A glutamate on a strand of the target, a FecR domain-containing protein from Sphingomonadaceae, was the most distinctive residue of the binding site: an acidic side chain next to a largely nonpolar patch. The binder was a 124-residue nanobody. All structures and effects on binding were computed, and none was measured.

Target sequence: MLSFDQAKLADVAAEFNRYNDHKLVIADSNAAAIRIGGTFQASNVQVFARLLRDAYGLRIDRMGDEVTISS

Starting nanobody sequence: QVQLVESGGGLVQTGDSLRLSCAASGRTSSDYAMGWFRQAPGKERELVAAILSSSGNPYYADFAKGRFTISRDNAKNMLYLRMSSLKPEDTAVYYCAAIPRDAVTLVPDSVAYWGQGTQVTVSS

In silico complex, binder last:
């Protein structure tokens, strides 16, 4: 379980990348600075990516081993 | 150590096409994602396109989708940006960039090596 209290998405993505084969890549500065709070399963990056799309309105592009996030 | 040299910039008219080239020296093929950034007068550098390191798949900024094509020739250690349907707002200095393979973000602060840049000017 990973727990965040208003952490920058760039830092959150770095933590998920320690536990997942599919890597998160943040493609713009606005997305990188978004603050994230909550508790998430470390190994389930797909659920986290869906939250980013649905709750934060971010664009999620899956390209092979990478999941690219942009605003 | 990586050195990047851009070429192919110039003055063109609205609607024209232009191909930028970046010659890389050193070890770039497997250790780095490669990309293009641009900086218009009075603005910050922004990502144009990148080739992601593991898949080789391109990522494009919204303004570049459908108009620009990034490609990489690993045998020649070259990165290209073909720009079509150019507009005055594409006027900028274009920079070749090497981004560490393990970088989490594709923003200027993540870039390990920059080229010196090549000017593209699009007249109306």
């Amino acid at each position: 379980m990973l727990s965040f209290d208003q952490a920058k998405l760039a830092d959150v993505a770095a933590e998920f990348n320690r536990y997942n084969d599919h890597k998160l890549v943040i493609a713009d500065s606005n997305a990188a600075a978004i603050r994230i709070g909550g508790t998430f399963q470390a190994s389930n990056v797909q659920v986290f990516a869906r939250l980013l799309r649905d709750a934060y309105g971010l664009r999620i592009d899956r390209m092979g081993d990478e999941v690219t996030i942009s605003s | 150590q990586v050195q990047l040299v851009e070429s192919g910039g110039g003055l063109v008219q609205t609607g024209d096409s232009l191909r930028l080239s970046c010659a890389a020296s050193g070890r770039t093929s497997s250790d780095y994602a490669m990309g293009w950034f641009r900086q218009a007068p009075g603005k910050e550098r922004e990502l144009v396109a990148a080739i992601l390191s593991s898949s080789g798949n391109p990522y494009y900024a919204d303004f570049a989708k459908g108009r620009f094509t990034i490609s990489r020739d690993n045998a020649k250690n070259m990165l290209y940006l073909r720009m079509s349907s150019l507009k005055p707002e594409d006027t900028a200095v274009y920079y070749c960039a090497a981004i560490p393979r393990d970088a989490v973000t594709l923003v200027p602060d993540s870039v390990a090596y920059w080229g010196q840049g090549t000017q593209v000017t699009v007249s109306s």

Residues are numbered sequentially along each chain, not by an antibody scheme. In the starting model, the binder's CDR2 loop met that glutamate, Glu66, along with target Met63, Ala27, Thr68 and Ser70. CDR3 ran beside the target strand containing Val25 and Ile26. Each step made one mutation in the working design, the best sequence up to that point.

## Step 1: Position 34

After mutation of methionine 34 to tyrosine, the binder showed about the same predicted affinity as the starting design. Neither side chain at this CDR1 position made steady contact with the target. Binder Ser54 and Ser55 lost their hydrogen bonds to target Glu66, with no evident cost. Met34 was retained.

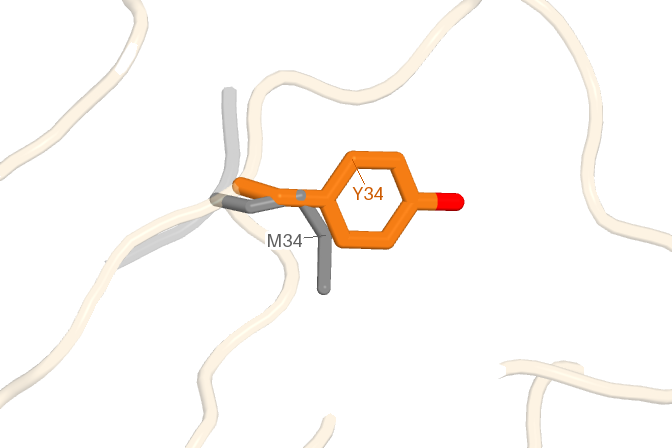
Methionine 34 (gray, old) to tyrosine (orange, new), with no target residue (blue in other close-ups) near enough to draw. Only one of the repeated predictions is pictured each time, with dashes for its possible hydrogen bonds; the text counts only contacts that most of the models share.

## Step 2: Position 54

With serine 54 changed to arginine, binding was predicted to be better. The CDR2 serine had hydrogen-bonded to target Glu66. Arginine lay against both Lys23 and Glu66 of the target and bonded to Glu66 through its backbone, while binder Leu52 gained contact with target Met63. No salt bridge appeared, so the benefit may have come from the long side chain covering more surface. Arg54 entered the working design.

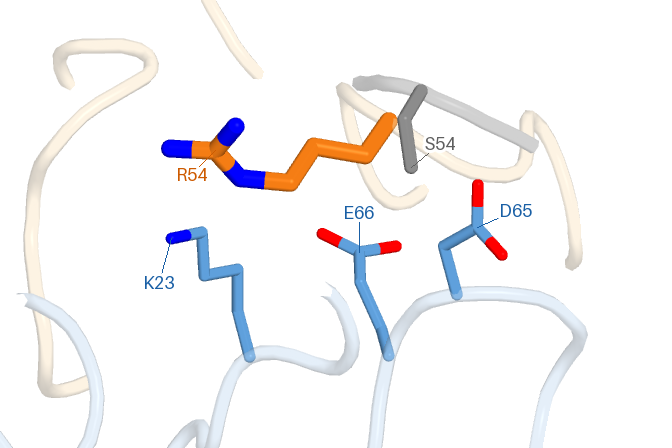
Serine 54 to arginine, with target Lys23, Asp65 and Glu66.

## Step 3: Position 106

Mutation of leucine 106 to phenylalanine hurt binding in the model. In CDR3, leucine had rested on target Val25 and Ala27 and formed a backbone-to-backbone hydrogen bond with Ile26. Phenylalanine kept that bond and Val25 but lost Ala27, suggesting that a flat ring fitted less well. Binder Arg54 also lost its bond to Glu66. New contacts, a salt bridge from binder Lys65 to target Asp61 and binder Thr105 against target Ala10, did not compensate. Leu106 stayed.

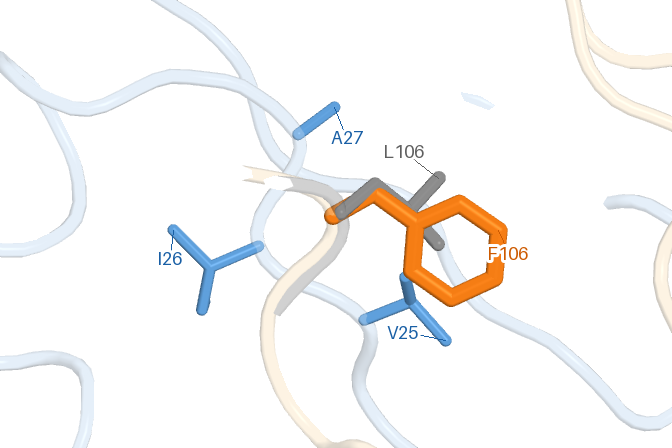
Leucine 106 to phenylalanine, with target Val25, Ile26 and Ala27.

## Step 4: Position 52

The leucine 52 to isoleucine variant was predicted to bind worse. Leucine in this CDR2 position touched target Met63 and Glu66, whereas isoleucine touched only Glu66, and binder Arg54 lost its hold on Lys23 and Glu66. The two isomers differ in where they branch, so shape probably mattered as well as hydrophobicity. Leu52 was kept.

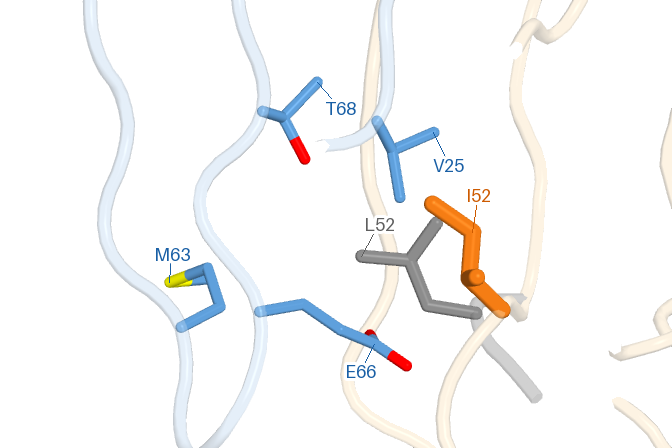
Leucine 52 to isoleucine, with target Val25, Met63, Glu66 and Thr68.

## Step 5: Position 59

After mutation of tyrosine 59 to asparagine, predicted affinity fell. The CDR2 tyrosine had spanned target Ala27, Met63 and Thr68 and hydrogen-bonded to Ser70. Asparagine only grazed Ala27 and Thr68, apparently too small to replace the ring. Binder Leu52 also left Met63, and Arg54 lost its backbone bond to Glu66. Tyr59 remained.

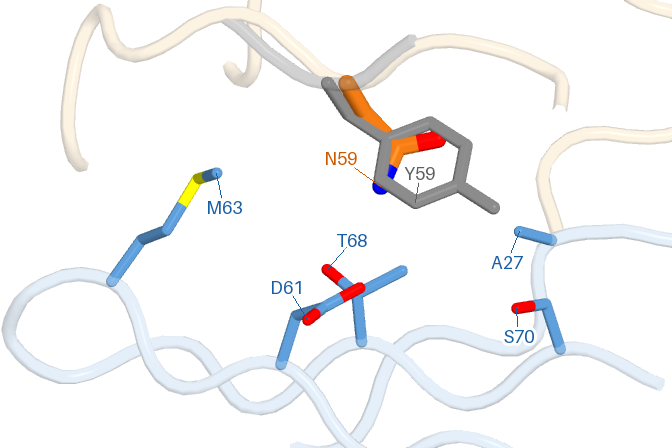
Tyrosine 59 to asparagine, with target Ala27, Asp61, Met63, Thr68 and Ser70.

## Step 6: Position 54

With arginine 54 changed to asparagine, binding was expected to be poorer. Asparagine still touched target Glu66 but lacked both the backbone hydrogen bond to it and the contact with Lys23. This was consistent with a need for length at this position, and Arg54 was retained.

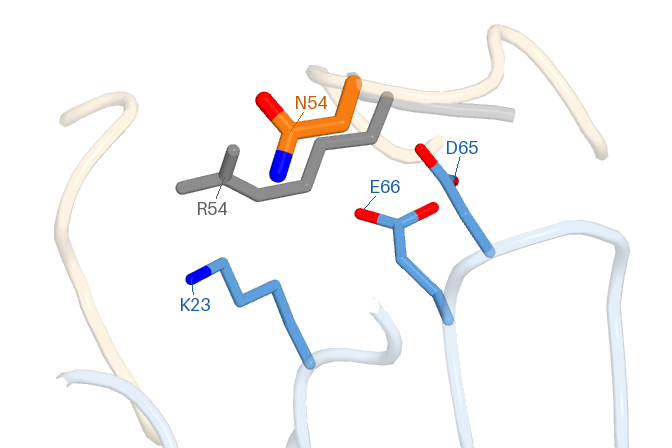
Arginine 54 to asparagine, with target Lys23, Asp65 and Glu66.

## Step 7: Position 52

Mutation of leucine 52 to arginine weakened modelled binding. Arginine formed a salt bridge with target Glu66 but gave up Met63. Binder Arg54 lost its contacts with Glu66, and Ser55 lost its backbone bond there. In the framework, binder Asp62 met target Arg59 and binder Lys65 paired with target Asp61. The added charge pairs seemed a poor exchange for the loop's original fit, and Leu52 stayed.

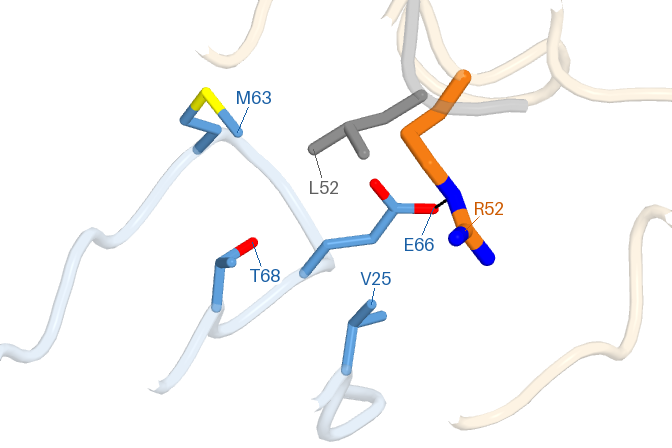
Leucine 52 to arginine, with target Val25, Met63, Glu66 and Thr68.

## Step 8: Position 107

The valine 107 to threonine variant was predicted to bind about as well as the working design. Both CDR3 residues lay against Asp28 and Ser29 of the target. Threonine has nearly the shape of valine, and these polar neighbors appeared to tolerate its hydroxyl without rewarding it. Val107 was left in place.

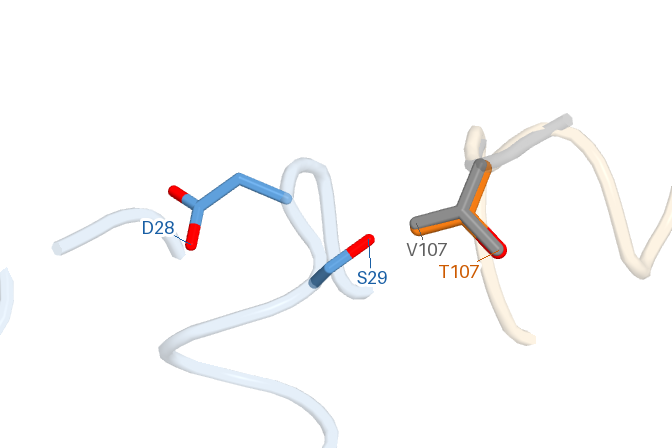
Valine 107 to threonine, with target Asp28 and Ser29.

## Step 9: Position 105

After mutation of threonine 105 to phenylalanine, the binder showed a large loss in predicted affinity. The CDR3 threonine had sat against target Ile26, between the binder residues that paired with the Ile26 backbone. The variant could not be placed reliably on the target, so crowding by the ring was only a plausible explanation. Thr105 was kept.

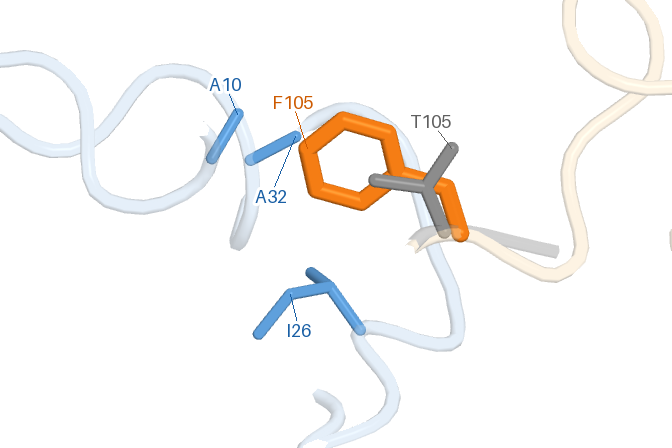
Threonine 105 to phenylalanine, with target Ala10, Ile26 and Ala32.

## Step 10: Position 106

With leucine 106 changed to serine, binding was predicted to be far poorer, and no dependable binding geometry emerged. Serine can make the same backbone bond to target Ile26 in principle, but it offers little nonpolar surface to Val25 and Ala27. The strand pairing may have needed that side-chain support. Leu106 remained.

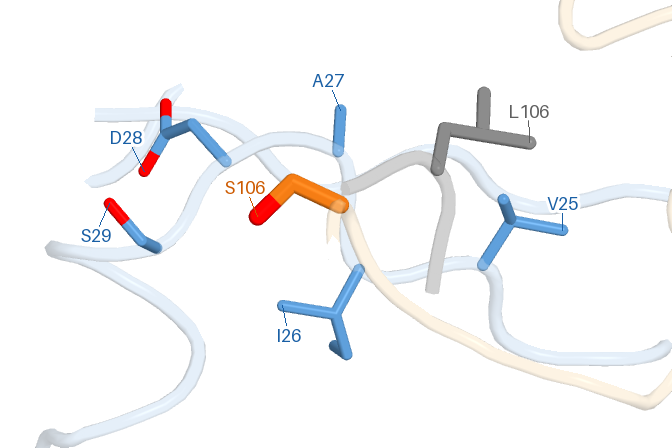
Leucine 106 to serine, with target residues Val25 through Ser29.

## Step 11: Position 59

Mutation of tyrosine 59 to glutamine hurt predicted binding. Glutamine kept target Thr68 and hydrogen-bonded to Asp61, but lost Ala27, Met63 and Ser70. Binder Asn57 also bonded to Asp61 and Ser55 settled against Glu66, while Leu52 lost Met63 and Arg54 lost its backbone bond. New polar contacts apparently could not replace the broad aromatic surface, and Tyr59 was retained.

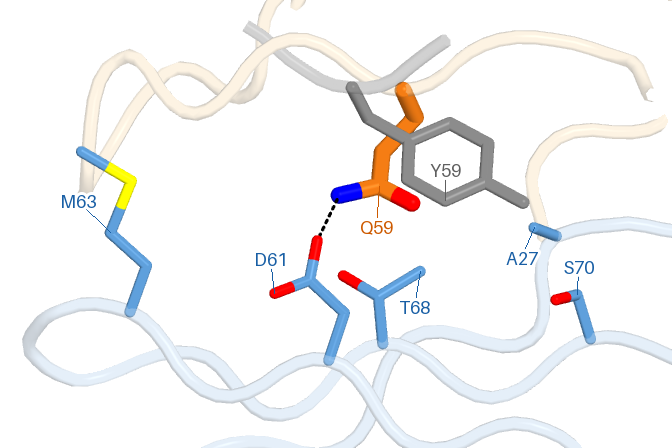
Tyrosine 59 to glutamine, with target Ala27, Asp61, Met63, Thr68 and Ser70.

## Step 12: Position 55

The serine 55 to alanine variant bound worse in the model. In the working design, this CDR2 serine hydrogen-bonded to the backbone of target Met63 and, through both side chain and backbone, to Glu66. Alanine made no persistent contact. Binder Leu52 also came away from Met63, and Arg54 from Glu66, suggesting that the hydroxyl helped seat the whole loop. Ser55 stayed.

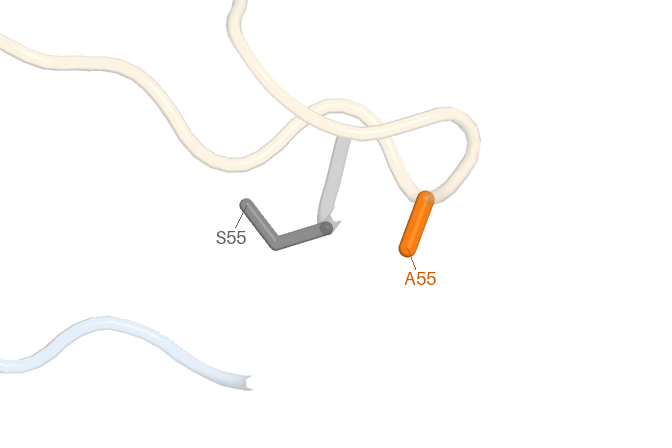
Serine 55 to alanine, with the old binder laid onto the new pose and no target residue near enough to draw.

## Step 13: Position 57

After mutation of asparagine 57 to arginine, the binder gained predicted affinity. Both residues at this CDR2 position lay against target Met63, and no new salt bridge or hydrogen bond appeared. The longer side chain may have covered the methionine better, but the contacts did not explain the gain. Arg57 joined Arg54 in the working design.

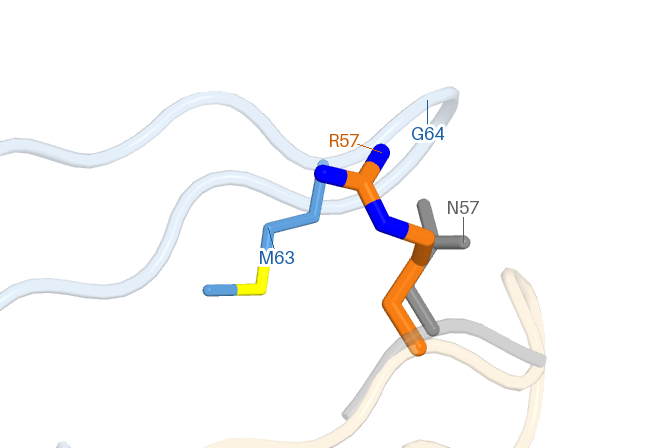
Asparagine 57 to arginine, with target Met63 and Gly64.

## Step 14: Position 59

With tyrosine 59 changed to threonine, binding was expected to be poorer. In the updated working design, tyrosine rested on target Ala27 and Thr68, whereas threonine merely brushed Thr68. As with asparagine and glutamine, a smaller polar residue seemed unable to cover this patch. Tyr59 was kept.

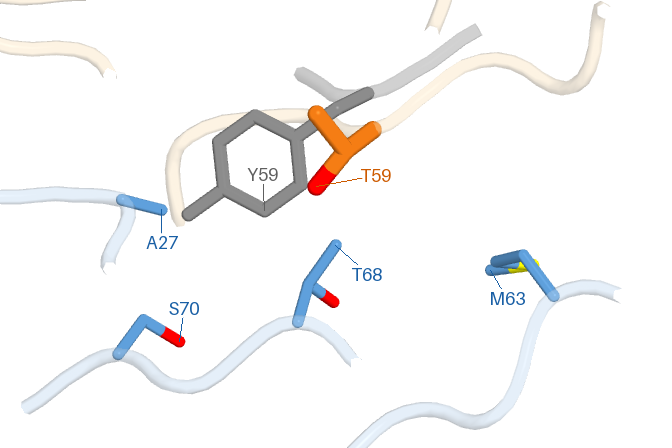
Tyrosine 59 to threonine, with target Ala27, Met63, Thr68 and Ser70.

## Step 15: Position 105

Mutation of threonine 105 to methionine severely hurt modelled binding. Methionine left target Ile26 and reached Ala10 and Ala32 in the helices. Binder Val104 gained contact with Ile26, while Val107 lost target Ser29. Together with the phenylalanine result, this suggested that a large side chain here disturbed the fit of CDR3, even when flexible. Thr105 remained.

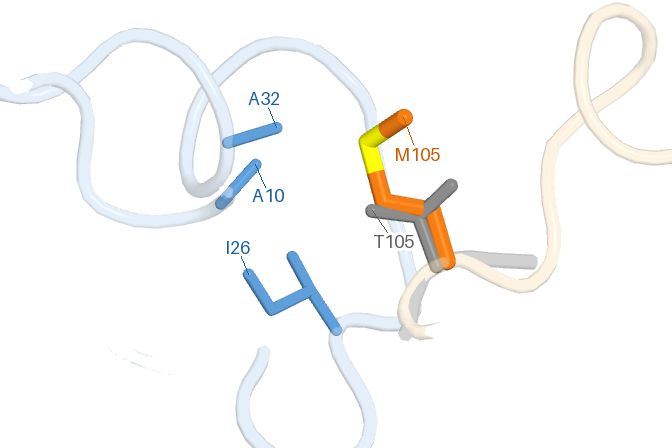
Threonine 105 to methionine, with target Ala10, Ile26 and Ala32.

## Step 16: Position 107

The valine 107 to leucine variant was predicted to bind better. Leucine touched the same target residues, Asp28 and Ser29, so the contacts alone did not account for the improvement. Since valine-sized threonine had made little difference, the extra reach of leucine may have given a closer fit. Leu107 was carried forward.

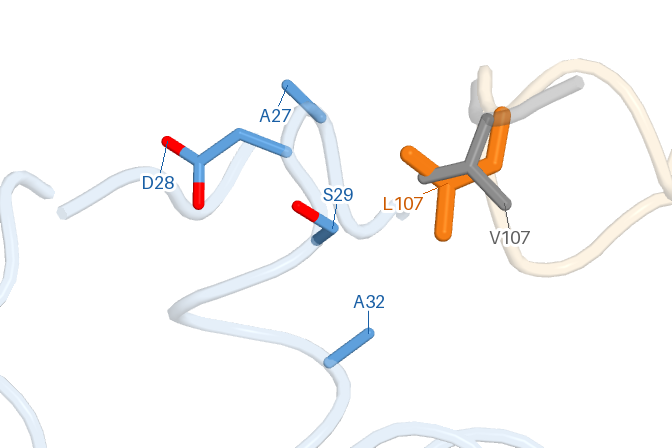
Valine 107 to leucine, with target Ala27, Asp28, Ser29 and Ala32.

## Step 17: Position 106

After mutation of leucine 106 to aspartate, predicted affinity dropped sharply, and the model gave no trustworthy placement of the binder. Aspartate would put a charge where leucine had covered target Val25 and Ala27, close to the acidic Asp28. Like serine, it probably failed to supply the nonpolar surface that this spot required. Leu106 was retained.

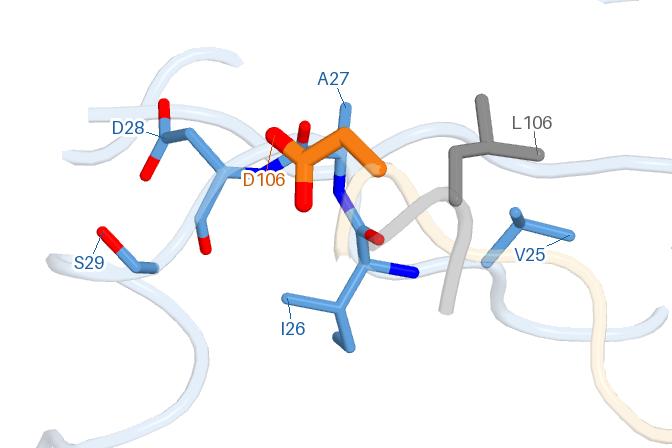
Leucine 106 to aspartate, with the variant laid onto the earlier design's pose beside target Val25 through Ser29.

## Step 18: Position 54

With arginine 54 changed back to serine, binding was predicted to be poorer. The contacts with target Lys23 and Glu66 disappeared, and serine made no stable ones of its own. Binder Ser55 also lost its side-chain contact with Met63 and its hydrogen bonds to Glu66. Arginine thus appeared to support its neighbor as well, and it stayed.

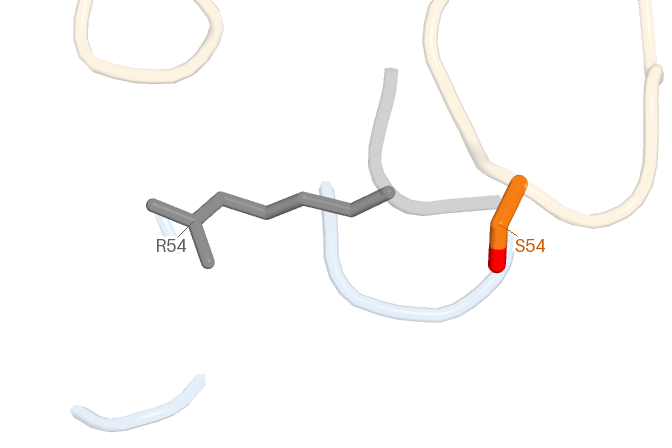
Arginine 54 to serine, with the old binder laid onto the new pose and no target residue near enough to draw.

## Step 19: Position 52

Mutation of leucine 52 to serine greatly weakened predicted binding. Serine hydrogen-bonded to target Glu66 but did not reach Met63. Binder Arg54 and Ser55 lost their backbone bonds to Glu66, and Ser55 lost its bond to the Met63 backbone. Every replacement for leucine had lost Met63 and loosened nearby contacts, suggesting that Leu52 braced the loop. It was kept.

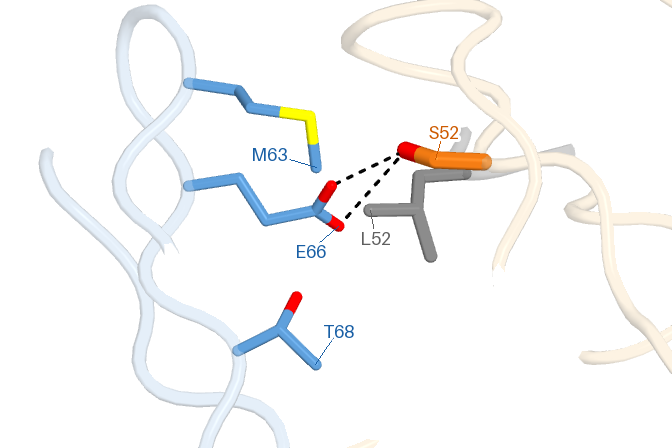
Leucine 52 to serine, with target Met63, Glu66 and Thr68.

## Final design

The best design carried three mutations: serine 54 to arginine, asparagine 57 to arginine and valine 107 to leucine. It was predicted to bind far better than the starting nanobody, and its interface was modelled with confidence.

Final nanobody sequence: QVQLVESGGGLVQTGDSLRLSCAASGRTSSDYAMGWFRQAPGKERELVAAILSRSGRPYYADFAKGRFTISRDNAKNMLYLRMSSLKPEDTAVYYCAAIPRDAVTLLPDSVAYWGQGTQVTVSS

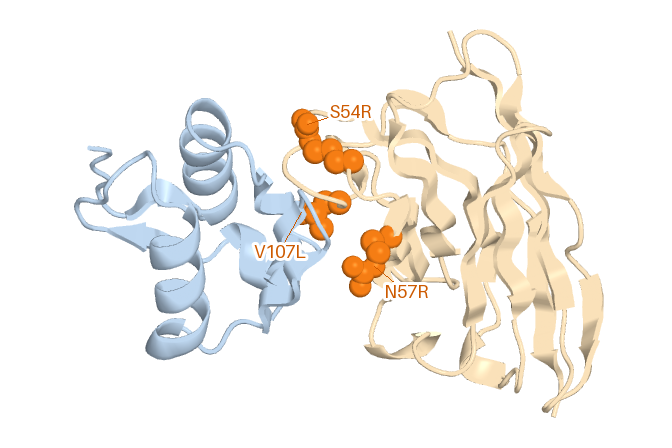
The whole final complex, with the target in pale blue, the binder in pale orange and the side chains that differ from the start as orange spheres.

## What the predictions favored

Two loops carried the interface. In CDR3, binder Val104 and Leu106 paired with the backbone of target Ile26, and Val104 also touched Ala13 and Ala14. The predictions favored a compact residue at 105, threonine against Ile26, and leucine at 106 over Val25 and Ala27. At 107, beside Asp28 and Ser29, they preferred leucine to valine or threonine.

In CDR2, the predictions favored leucine at 52 against target Met63 and Glu66, the long arginine at 54 reaching Lys23, and the hydrogen-bonding serine at 55. They also favored arginine at 57 on Met63 and the tyrosine ring at 59 across Ala27, Met63 and Thr68. At the periphery, target Arg59 formed a salt bridge with binder Asp62 and lay near the like-charged binder Lys65, but neither framework position was varied.

The changes most strongly disfavored were bulk at 105, a small polar or acidic residue at 106, and serine at 52. Aromatic replacement at 106, shorter residues at 54, removal of the hydroxyl at 55 and loss of the ring at 59 were also unfavorable. A new salt bridge or hydrogen bond did not improve predicted binding when it came at the expense of close nonpolar contact with the target.